# Changing a minibinder against a VRR-NUC domain protein

The target was a VRR-NUC domain-containing protein from Bradyrhizobium.

Target sequence: MPIAKLGRGVRAAGRLTETQIQRAVVLHLRQRGVPGLVFCHCPNGGYRRPTEAAIFKALGVRAGVADLLLWHDGKSFALELKAPGGRPTEAQLAFLADFDEQGGFTAITDDLDRALATLTAWGLLRGKPG

Starting binder sequence: DLEELAKKNPKFGRIFSFANDIFGSEGVSTEDIYEFAYKFYKKYGKEKITRKKFAKLAKKLLKQ

Here is the predicted structure of the unmutated complex.
Amino acid sequence: MPIAKLGRGVRAAGRLTETQIQRAVVLHLRQRGVPGLVFCHCPNGGYRRPTEAAIFKALGVRAGVADLLLWHDGKSFALELKAPGGRPTEAQLAFLADFDEQGGFTAITDDLDRALATLTAWGLLRGKPG
Amino acid sequence: DLEELAKKNPKFGRIFSFANDIFGSEGVSTEDIYEFAYKFYKKYGKEKITRKKFAKLAKKLLKQ
């Protein structure tokens, strides 16, 4: 292989960002999700003015909610996604601990293939990851 | 097939996900993670296994 093609291959083999991982996970859920799967992304980021933050808190916004919440067959699932080498915050760990204590399935991962393996083991994806 | 077991057995599927979080970040293959999860499930599968309890018992199991 030419050096230029090897360079492209090295770039393609690099680690995905958190956003790239989440976008890919969502695509898999849309394409290969089991019948009846319900899922959503909980957008828990971004600056809010103090009055808006107080309103959202009064309406029940909680820091640390996992990036993806999923439901299927009477079960609930929470998946926290991180950039490679990233660590969950205390708020994220507290949310996952509470979710786990209530019988929910939980996972934290910084890798697309590991995220897909978990979703498969949870029975949420059909077929093999592409 | 341990993947099919996880899909049909929620307790085993949960144990796999706890193992995958811990050992996957260390580069352990998915196949080896399933084997460990199965060993864990055989020994502790009658207990209620939370995320915290898995981490504690998995460390203990690794020392055997």

All structures and outcomes here were computed, and none was confirmed by experiment.

## 1. p.Pro10Tyr/p.Phe16Ile

In binder helix 2, Pro10 rested against target Lys75 and Phe105, and Phe16 against target Ala117 and Ala121. With both changes, the binder was predicted to hold the target far less firmly than the starting design did. The mutant could not be placed reliably, and neither change could be blamed separately.

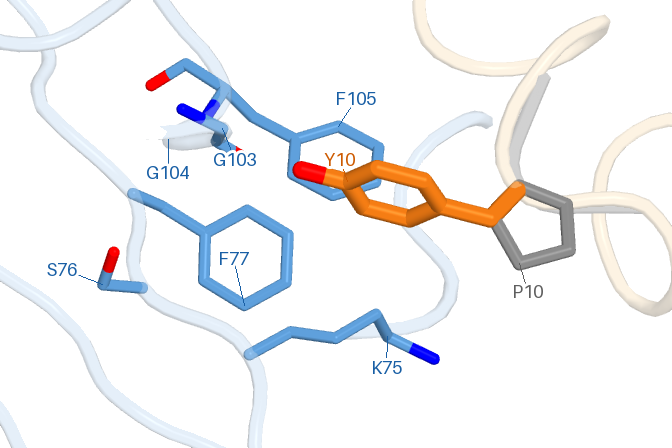
p.Pro10Tyr overlaid on the earlier pose, with the old side chain gray, the new one orange and target residues, including Lys75 and Phe105, blue. Each close-up shows one of several predicted models, with close polar atoms joined by dashes; a bond that most other predictions lack is treated as absent in the text.

## 2. p.Asn20His

Binder Asn20, in helix 2, lay against target Arg114 and hydrogen-bonded to its backbone and to target Thr118. Histidine left a much weaker predicted binder, with no dependable binding position. Its bulkier ring probably could not reproduce the geometry of the amide's bonds.

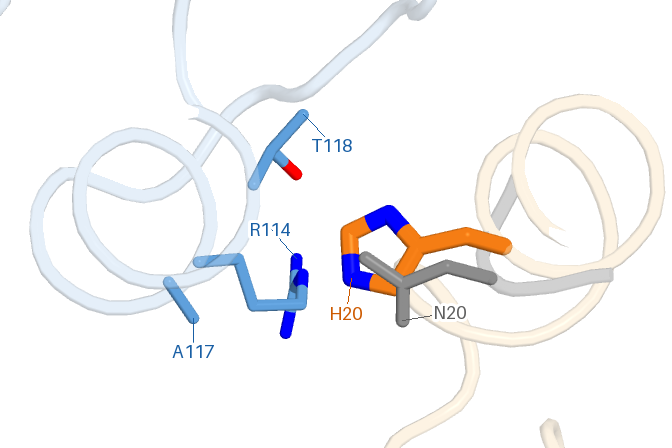
p.Asn20His beside target Arg114, Ala117 and Thr118.

## 3. p.Phe18Lys

Binder Phe18, also in helix 2, only grazed target Asp100 and Thr106. According to the model, lysine likely diminished binding severely. No convincing complex formed, although lysine could in principle pair with the aspartate. The ring may have mattered more than its light contacts suggested, perhaps by supporting the binder's fold.

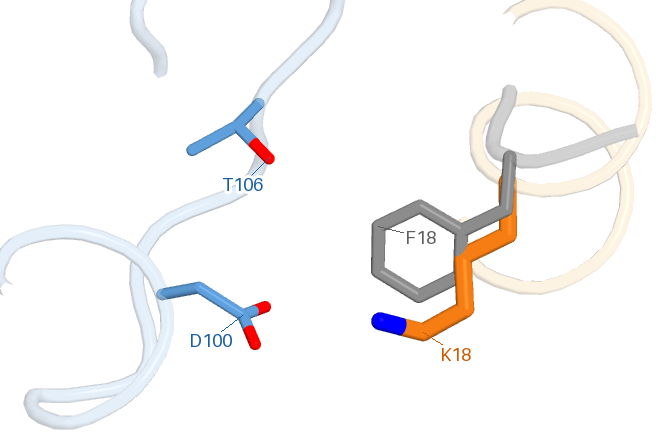
p.Phe18Lys near target Asp100 and Thr106.

## 4. p.Arg14Asp

From helix 2, binder Arg14 made a salt bridge to target Asp100, hydrogen-bonded to the target backbone at Gly103 and Gly104, and leaned on neighbouring Phe105. Against the best design so far, predicted binding was far weaker. The mutant's placement was uncertain, but a short, negative side chain would probably miss that backbone and repel Asp100.

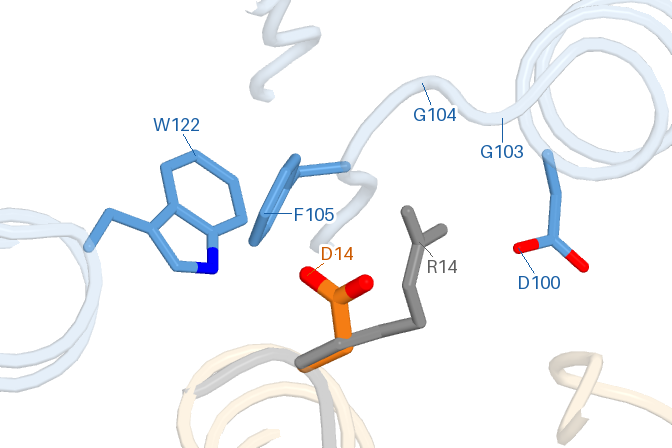
p.Arg14Asp overlaid on the earlier pose, with target Asp100, Gly103, Gly104 and Phe105.

## 5. p.Tyr34Leu

Tyr34, in binder helix 3, made only glancing contact with target Ala117 and Ala121. With leucine, the modelled binder held the target far less firmly and found no clear position on it. Such faint contacts did not explain so large a loss.

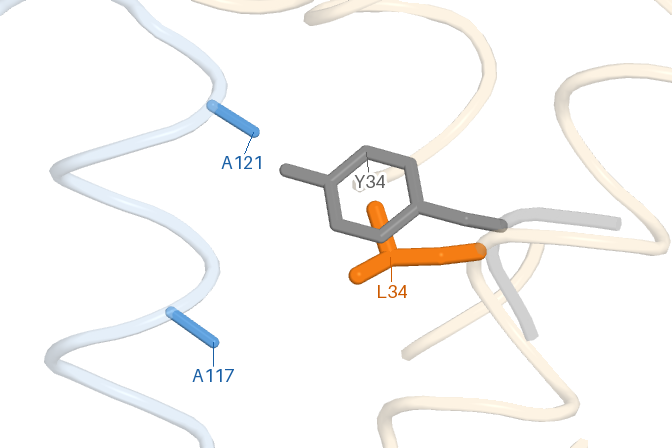
p.Tyr34Leu near target Ala117 and Ala121.

## 6. p.Arg51Leu

Arg51, in binder helix 4, hydrogen-bonded to the side chain and backbone of target Thr106 and touched target Ile108, while its own backbone bonded to target Asp100. Leucine made for a much weaker predicted binder. No trustworthy complex emerged, possibly because leucine could not replace the bonds to Thr106.

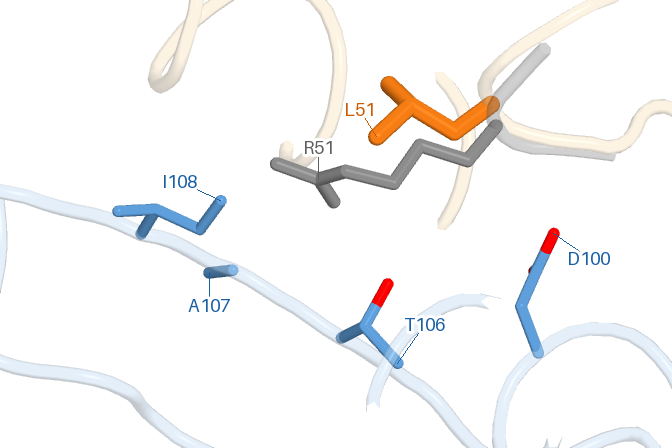
p.Arg51Leu overlaid on the earlier pose, with target Asp100, Thr106 and Ile108.

## 7. p.Lys7Asn/p.Phe18Met

Lys7, in binder helix 1, lay against target Thr120, while binder Phe18 brushed target Asp100 and Thr106. The model indicated that the pair likely reduced binding sharply, and it gave no reliable new contacts. Losing the lysine's reach, the aromatic ring or both could have been responsible.

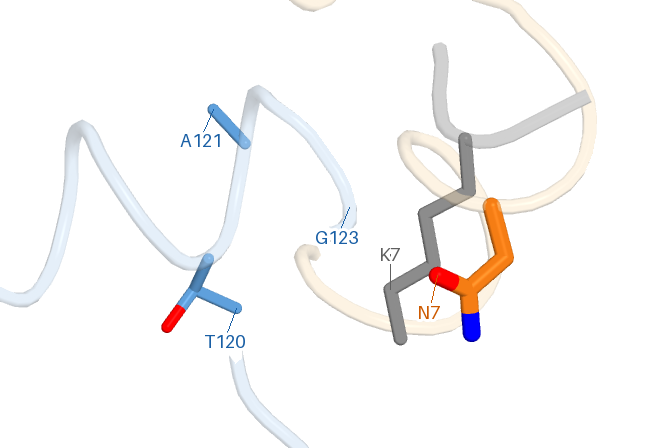
p.Lys7Asn beside target Thr120, Ala121 and Gly123.

## 8. p.Arg51Phe

This change put a ring in place of binder Arg51, the hydrogen-bonding partner of target Thr106. Compared with the best design so far, computed binding was far weaker, and the binder's position was unresolved. As with leucine, hydrophobic bulk alone apparently could not stand in for arginine.

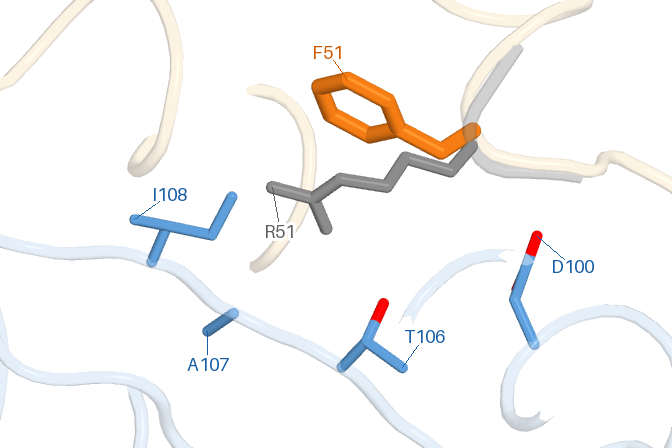
p.Arg51Phe overlaid on the earlier pose, with target Asp100, Thr106 and Ile108.

## 9. p.Asp21Met

Asp21, in binder helix 2, sat against target Ala107 and Ile108 and hydrogen-bonded to the latter's backbone. With methionine, the binder was expected to hold on far less firmly. It settled into no clear arrangement, which suggested that this spot needed a short, polar partner for the target strand.

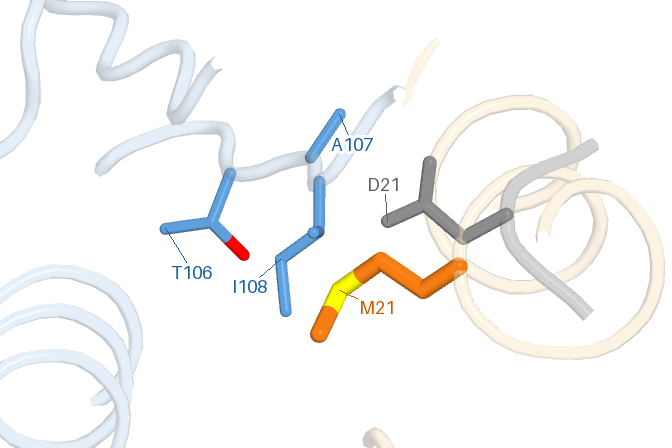
p.Asp21Met beside target Thr106, Ala107 and Ile108.

## 10. p.Phe18Leu

Binder Phe18, at the edge of target Asp100 and Thr106, became a smaller aliphatic residue. This left a weaker predicted binder, so the starting design still stood. Leu18 skimmed only Thr106, while binder Arg51 gained contact with Asp100 but lost its bond to the Thr106 backbone. The ring may have helped position that arginine.

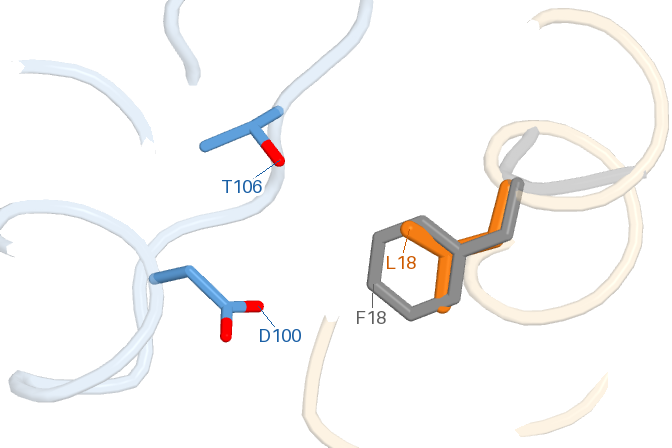
p.Phe18Leu near target Asp100 and Thr106.

## 11. p.Phe18Tyr

Here the ring of binder Phe18, in light contact with target Asp100 and Thr106, gained a hydroxyl. By the model's account, this likely enhanced binding, and the change was carried forward.

Tyr18 hydrogen-bonded to Asp100. Binder Arg51 also settled against Thr106, while binder Arg14 lost its salt bridge to Asp100. Tyrosine probably succeeded because it kept the ring that lysine, methionine and leucine lacked and added a donor that could reach the carboxylate.

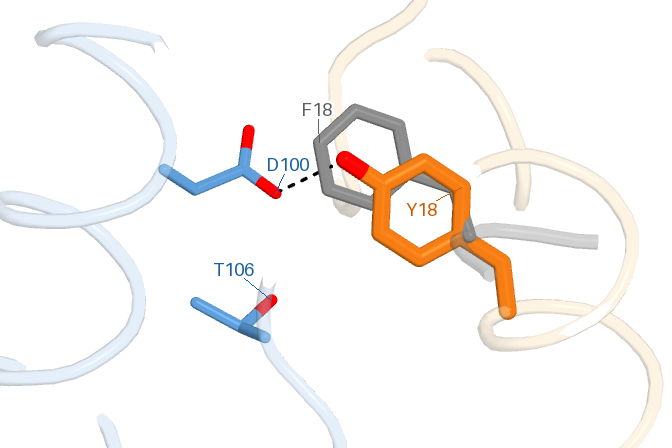
p.Phe18Tyr near target Asp100 and Thr106.

## 12. p.Thr30Ile

Thr30, in binder helix 3, just reached target Arg114. Relative to the best design so far, now carrying Tyr18, predicted binding was weaker.

Ile30 pressed against target Asp113, Arg114 and Ala117, and binder Leu2 and Glu3 gained contacts. However, the backbone of binder Gly24 lost its bond to Arg114, and binder Lys7 and Pro10 came away from target Thr120 and Phe105, respectively. The added bulk may have shifted the binder, costing more than it gained.

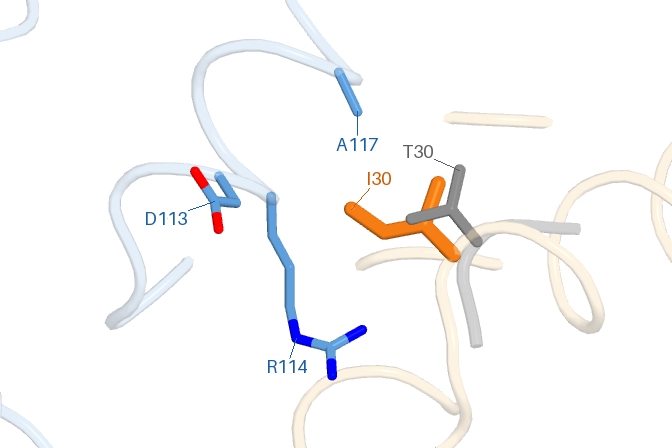
p.Thr30Ile beside target Asp113, Arg114 and Ala117.

## 13. p.Thr30Glu

The same binder threonine, close to target Arg114, became an acid. With glutamate, the binder was modelled as holding the target less firmly, so Thr30 stayed.

Glu30 formed no salt bridge and merely brushed target Ala117. Binder Leu2 and Glu3 again gained contacts as Lys7 and Pro10 lost some, and binder Ser17 lost a bond to the backbone of target Thr106. Both larger replacements thus seemed to disturb how the binder sat.

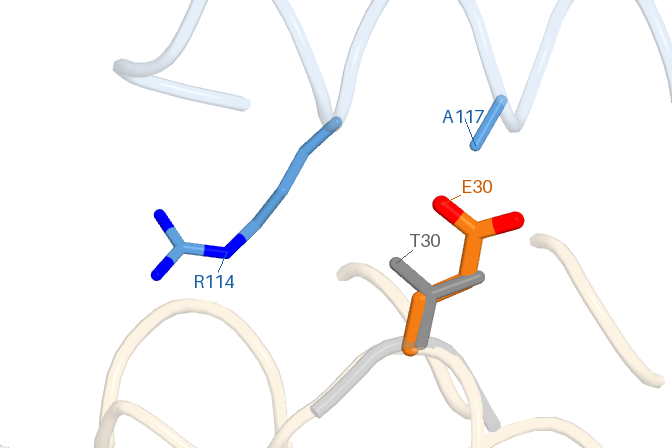
p.Thr30Glu near target Arg114 and Ala117.

## 14. p.Asp21Ser/p.Arg51Met

Binder Asp21 and Arg51 both engaged the target strand from Thr106 to Ile108, through hydrogen bonds and close contact. Changing them together produced a stronger predicted binder, and both changes were kept.

Ser21 preserved the contact and backbone bond with target Ile108. Met51 left the strand to lie against target Leu96, Ala97 and Asp100, retaining its backbone bond to Asp100, while binder Lys7 lost touch with target Thr120. Flexible methionine may have fitted that helix surface where leucine and phenylalanine could not. Those were tried only alongside Asp21, however, so neither change could take the credit alone.

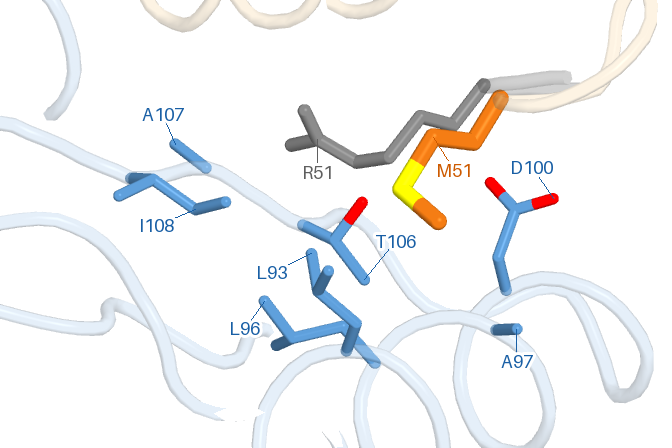
p.Arg51Met among target Leu96, Ala97, Asp100, Thr106 and Ile108.

## 15. p.Arg14Lys

Binder Arg14 still bonded to the backbone of target Gly103 and Gly104 and lay on target Phe105, though its salt bridge to target Asp100 came and went between models. The prediction was that lysine likely diminished binding greatly, and arginine was retained.

Lys14 kept only the Phe105 contact. Binder Pro10 lost Phe105 and binder Met51 lost target Leu96 and Ala97, although binder Leu2 gained contacts. Positive charge was apparently insufficient: arginine's branched tip can bond to several backbone oxygens at once, which neither lysine nor aspartate seemed able to match here.

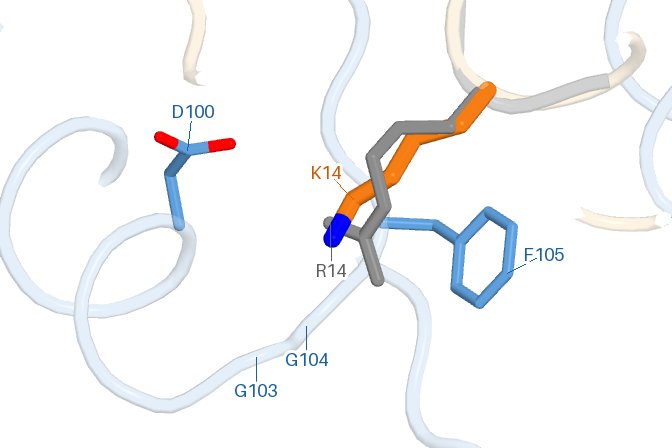
p.Arg14Lys beside target Asp100, Gly103, Gly104 and Phe105.

## 16. p.Ser17Ala

Ser17, in binder helix 2, touched target Trp122 and hydrogen-bonded to it and to the backbone of target Thr106. Versus the best design so far, predicted binding was stronger, and alanine was carried forward.

Ala17 simply rested on Trp122, so the contacts alone did not explain the gain. Alanine favors helices, and the serine's bonds may not have repaid the cost of removing water from its hydroxyl.

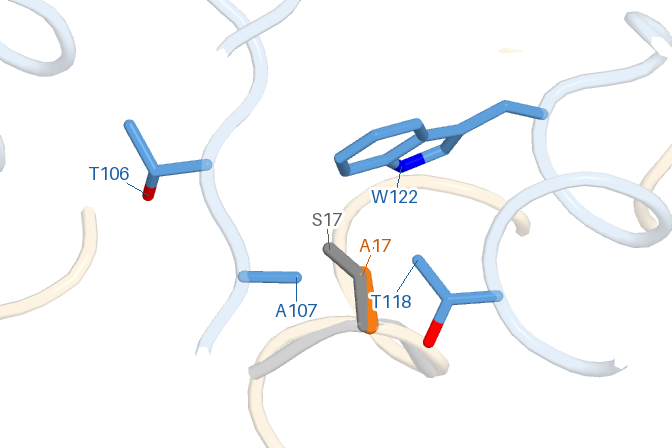
p.Ser17Ala with target Thr106, Ala107, Thr118 and Trp122.

## 17. p.Ser21Asp/p.Lys39Glu

Binder Ser21 touched target Ile108 and bonded to its backbone, while Lys39 in binder helix 3 grazed target Met1. With both changes, the binder's predicted hold was far less firm, and neither was kept.

Asp21 regained its original contacts, and Glu39 made no lasting ones. Binder Phe16 and Asn20 gained contacts, but binder Tyr18 no longer lay against target Asp100, and binder Val28 lost its backbone bond to target Arg114. Aspartate might have been harder to bury without binder Arg51 nearby, though the charge reversal at position 39 could equally have contributed.

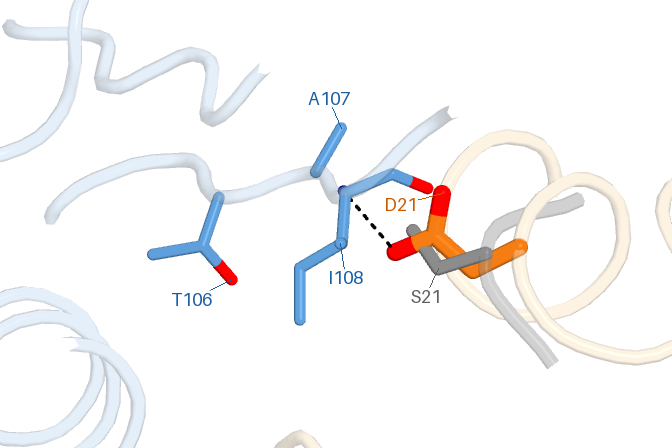
p.Ser21Asp beside target Thr106, Ala107 and Ile108.

## 18. p.Glu3Ile/p.Gly13Phe

Glu3, in binder helix 1, leaned on target Thr120, and Gly13, in binder helix 2, lightly met target Ala121 and Trp122. The pair left a much weaker predicted binder and was dropped. No credible complex appeared. A ring may have been too large for glycine's space, but its effect was not separated from that of Ile3.

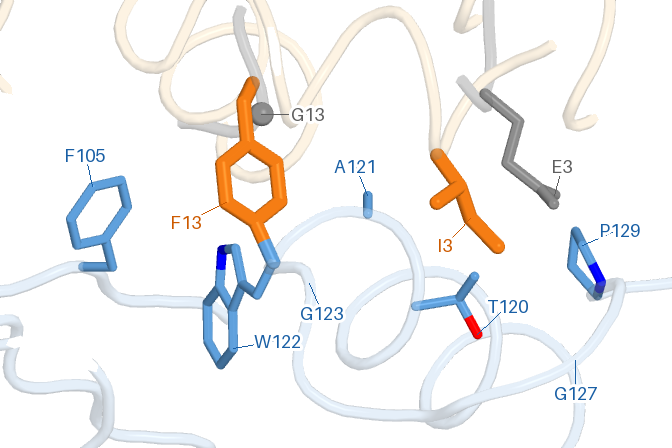
p.Glu3Ile/p.Gly13Phe near target Phe105, Thr120, Ala121 and Trp122.

## The best design and what the predictions favored

The overall best carried p.Ser17Ala/p.Phe18Tyr/p.Asp21Ser/p.Arg51Met. It was predicted to bind far better than the starting design, with a confidently modelled interface.

Final binder sequence: DLEELAKKNPKFGRIFAYANSIFGSEGVSTEDIYEFAYKFYKKYGKEKITMKKFAKLAKKLLKQ

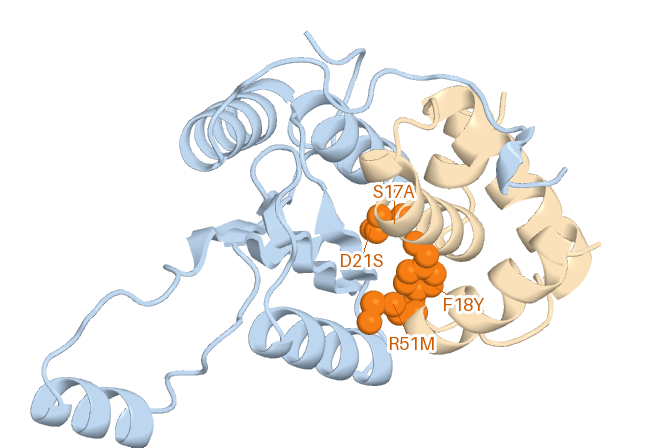
The whole final complex, with the target pale blue, the binder pale orange and the side chains that differ from the start as orange spheres.

The predictions favored an interface carried by binder helix 2, with well-matched polar groups: Arg14 for the target backbone at Gly103 and Gly104, Tyr18 for target Asp100, and Asn20 for target Arg114 and Thr118. Small, nonpolar Ala17 suited target Trp122. Short, polar Ser21 at target Ile108 was favored as a pair with flexible Met51 near target Ala97.

Binder Pro10 and Phe16 supplied nonpolar contacts but were changed only together. Binder Phe23, Val28, Asp32, Phe36 and Leu62 met the target's N-terminal loop and were never varied.

The predictions argued against replacing binder Arg14 even with lysine, removing the rings at binder positions 18 and 34, enlarging positions 20, 21 or 30, or putting leucine or phenylalanine alone at position 51.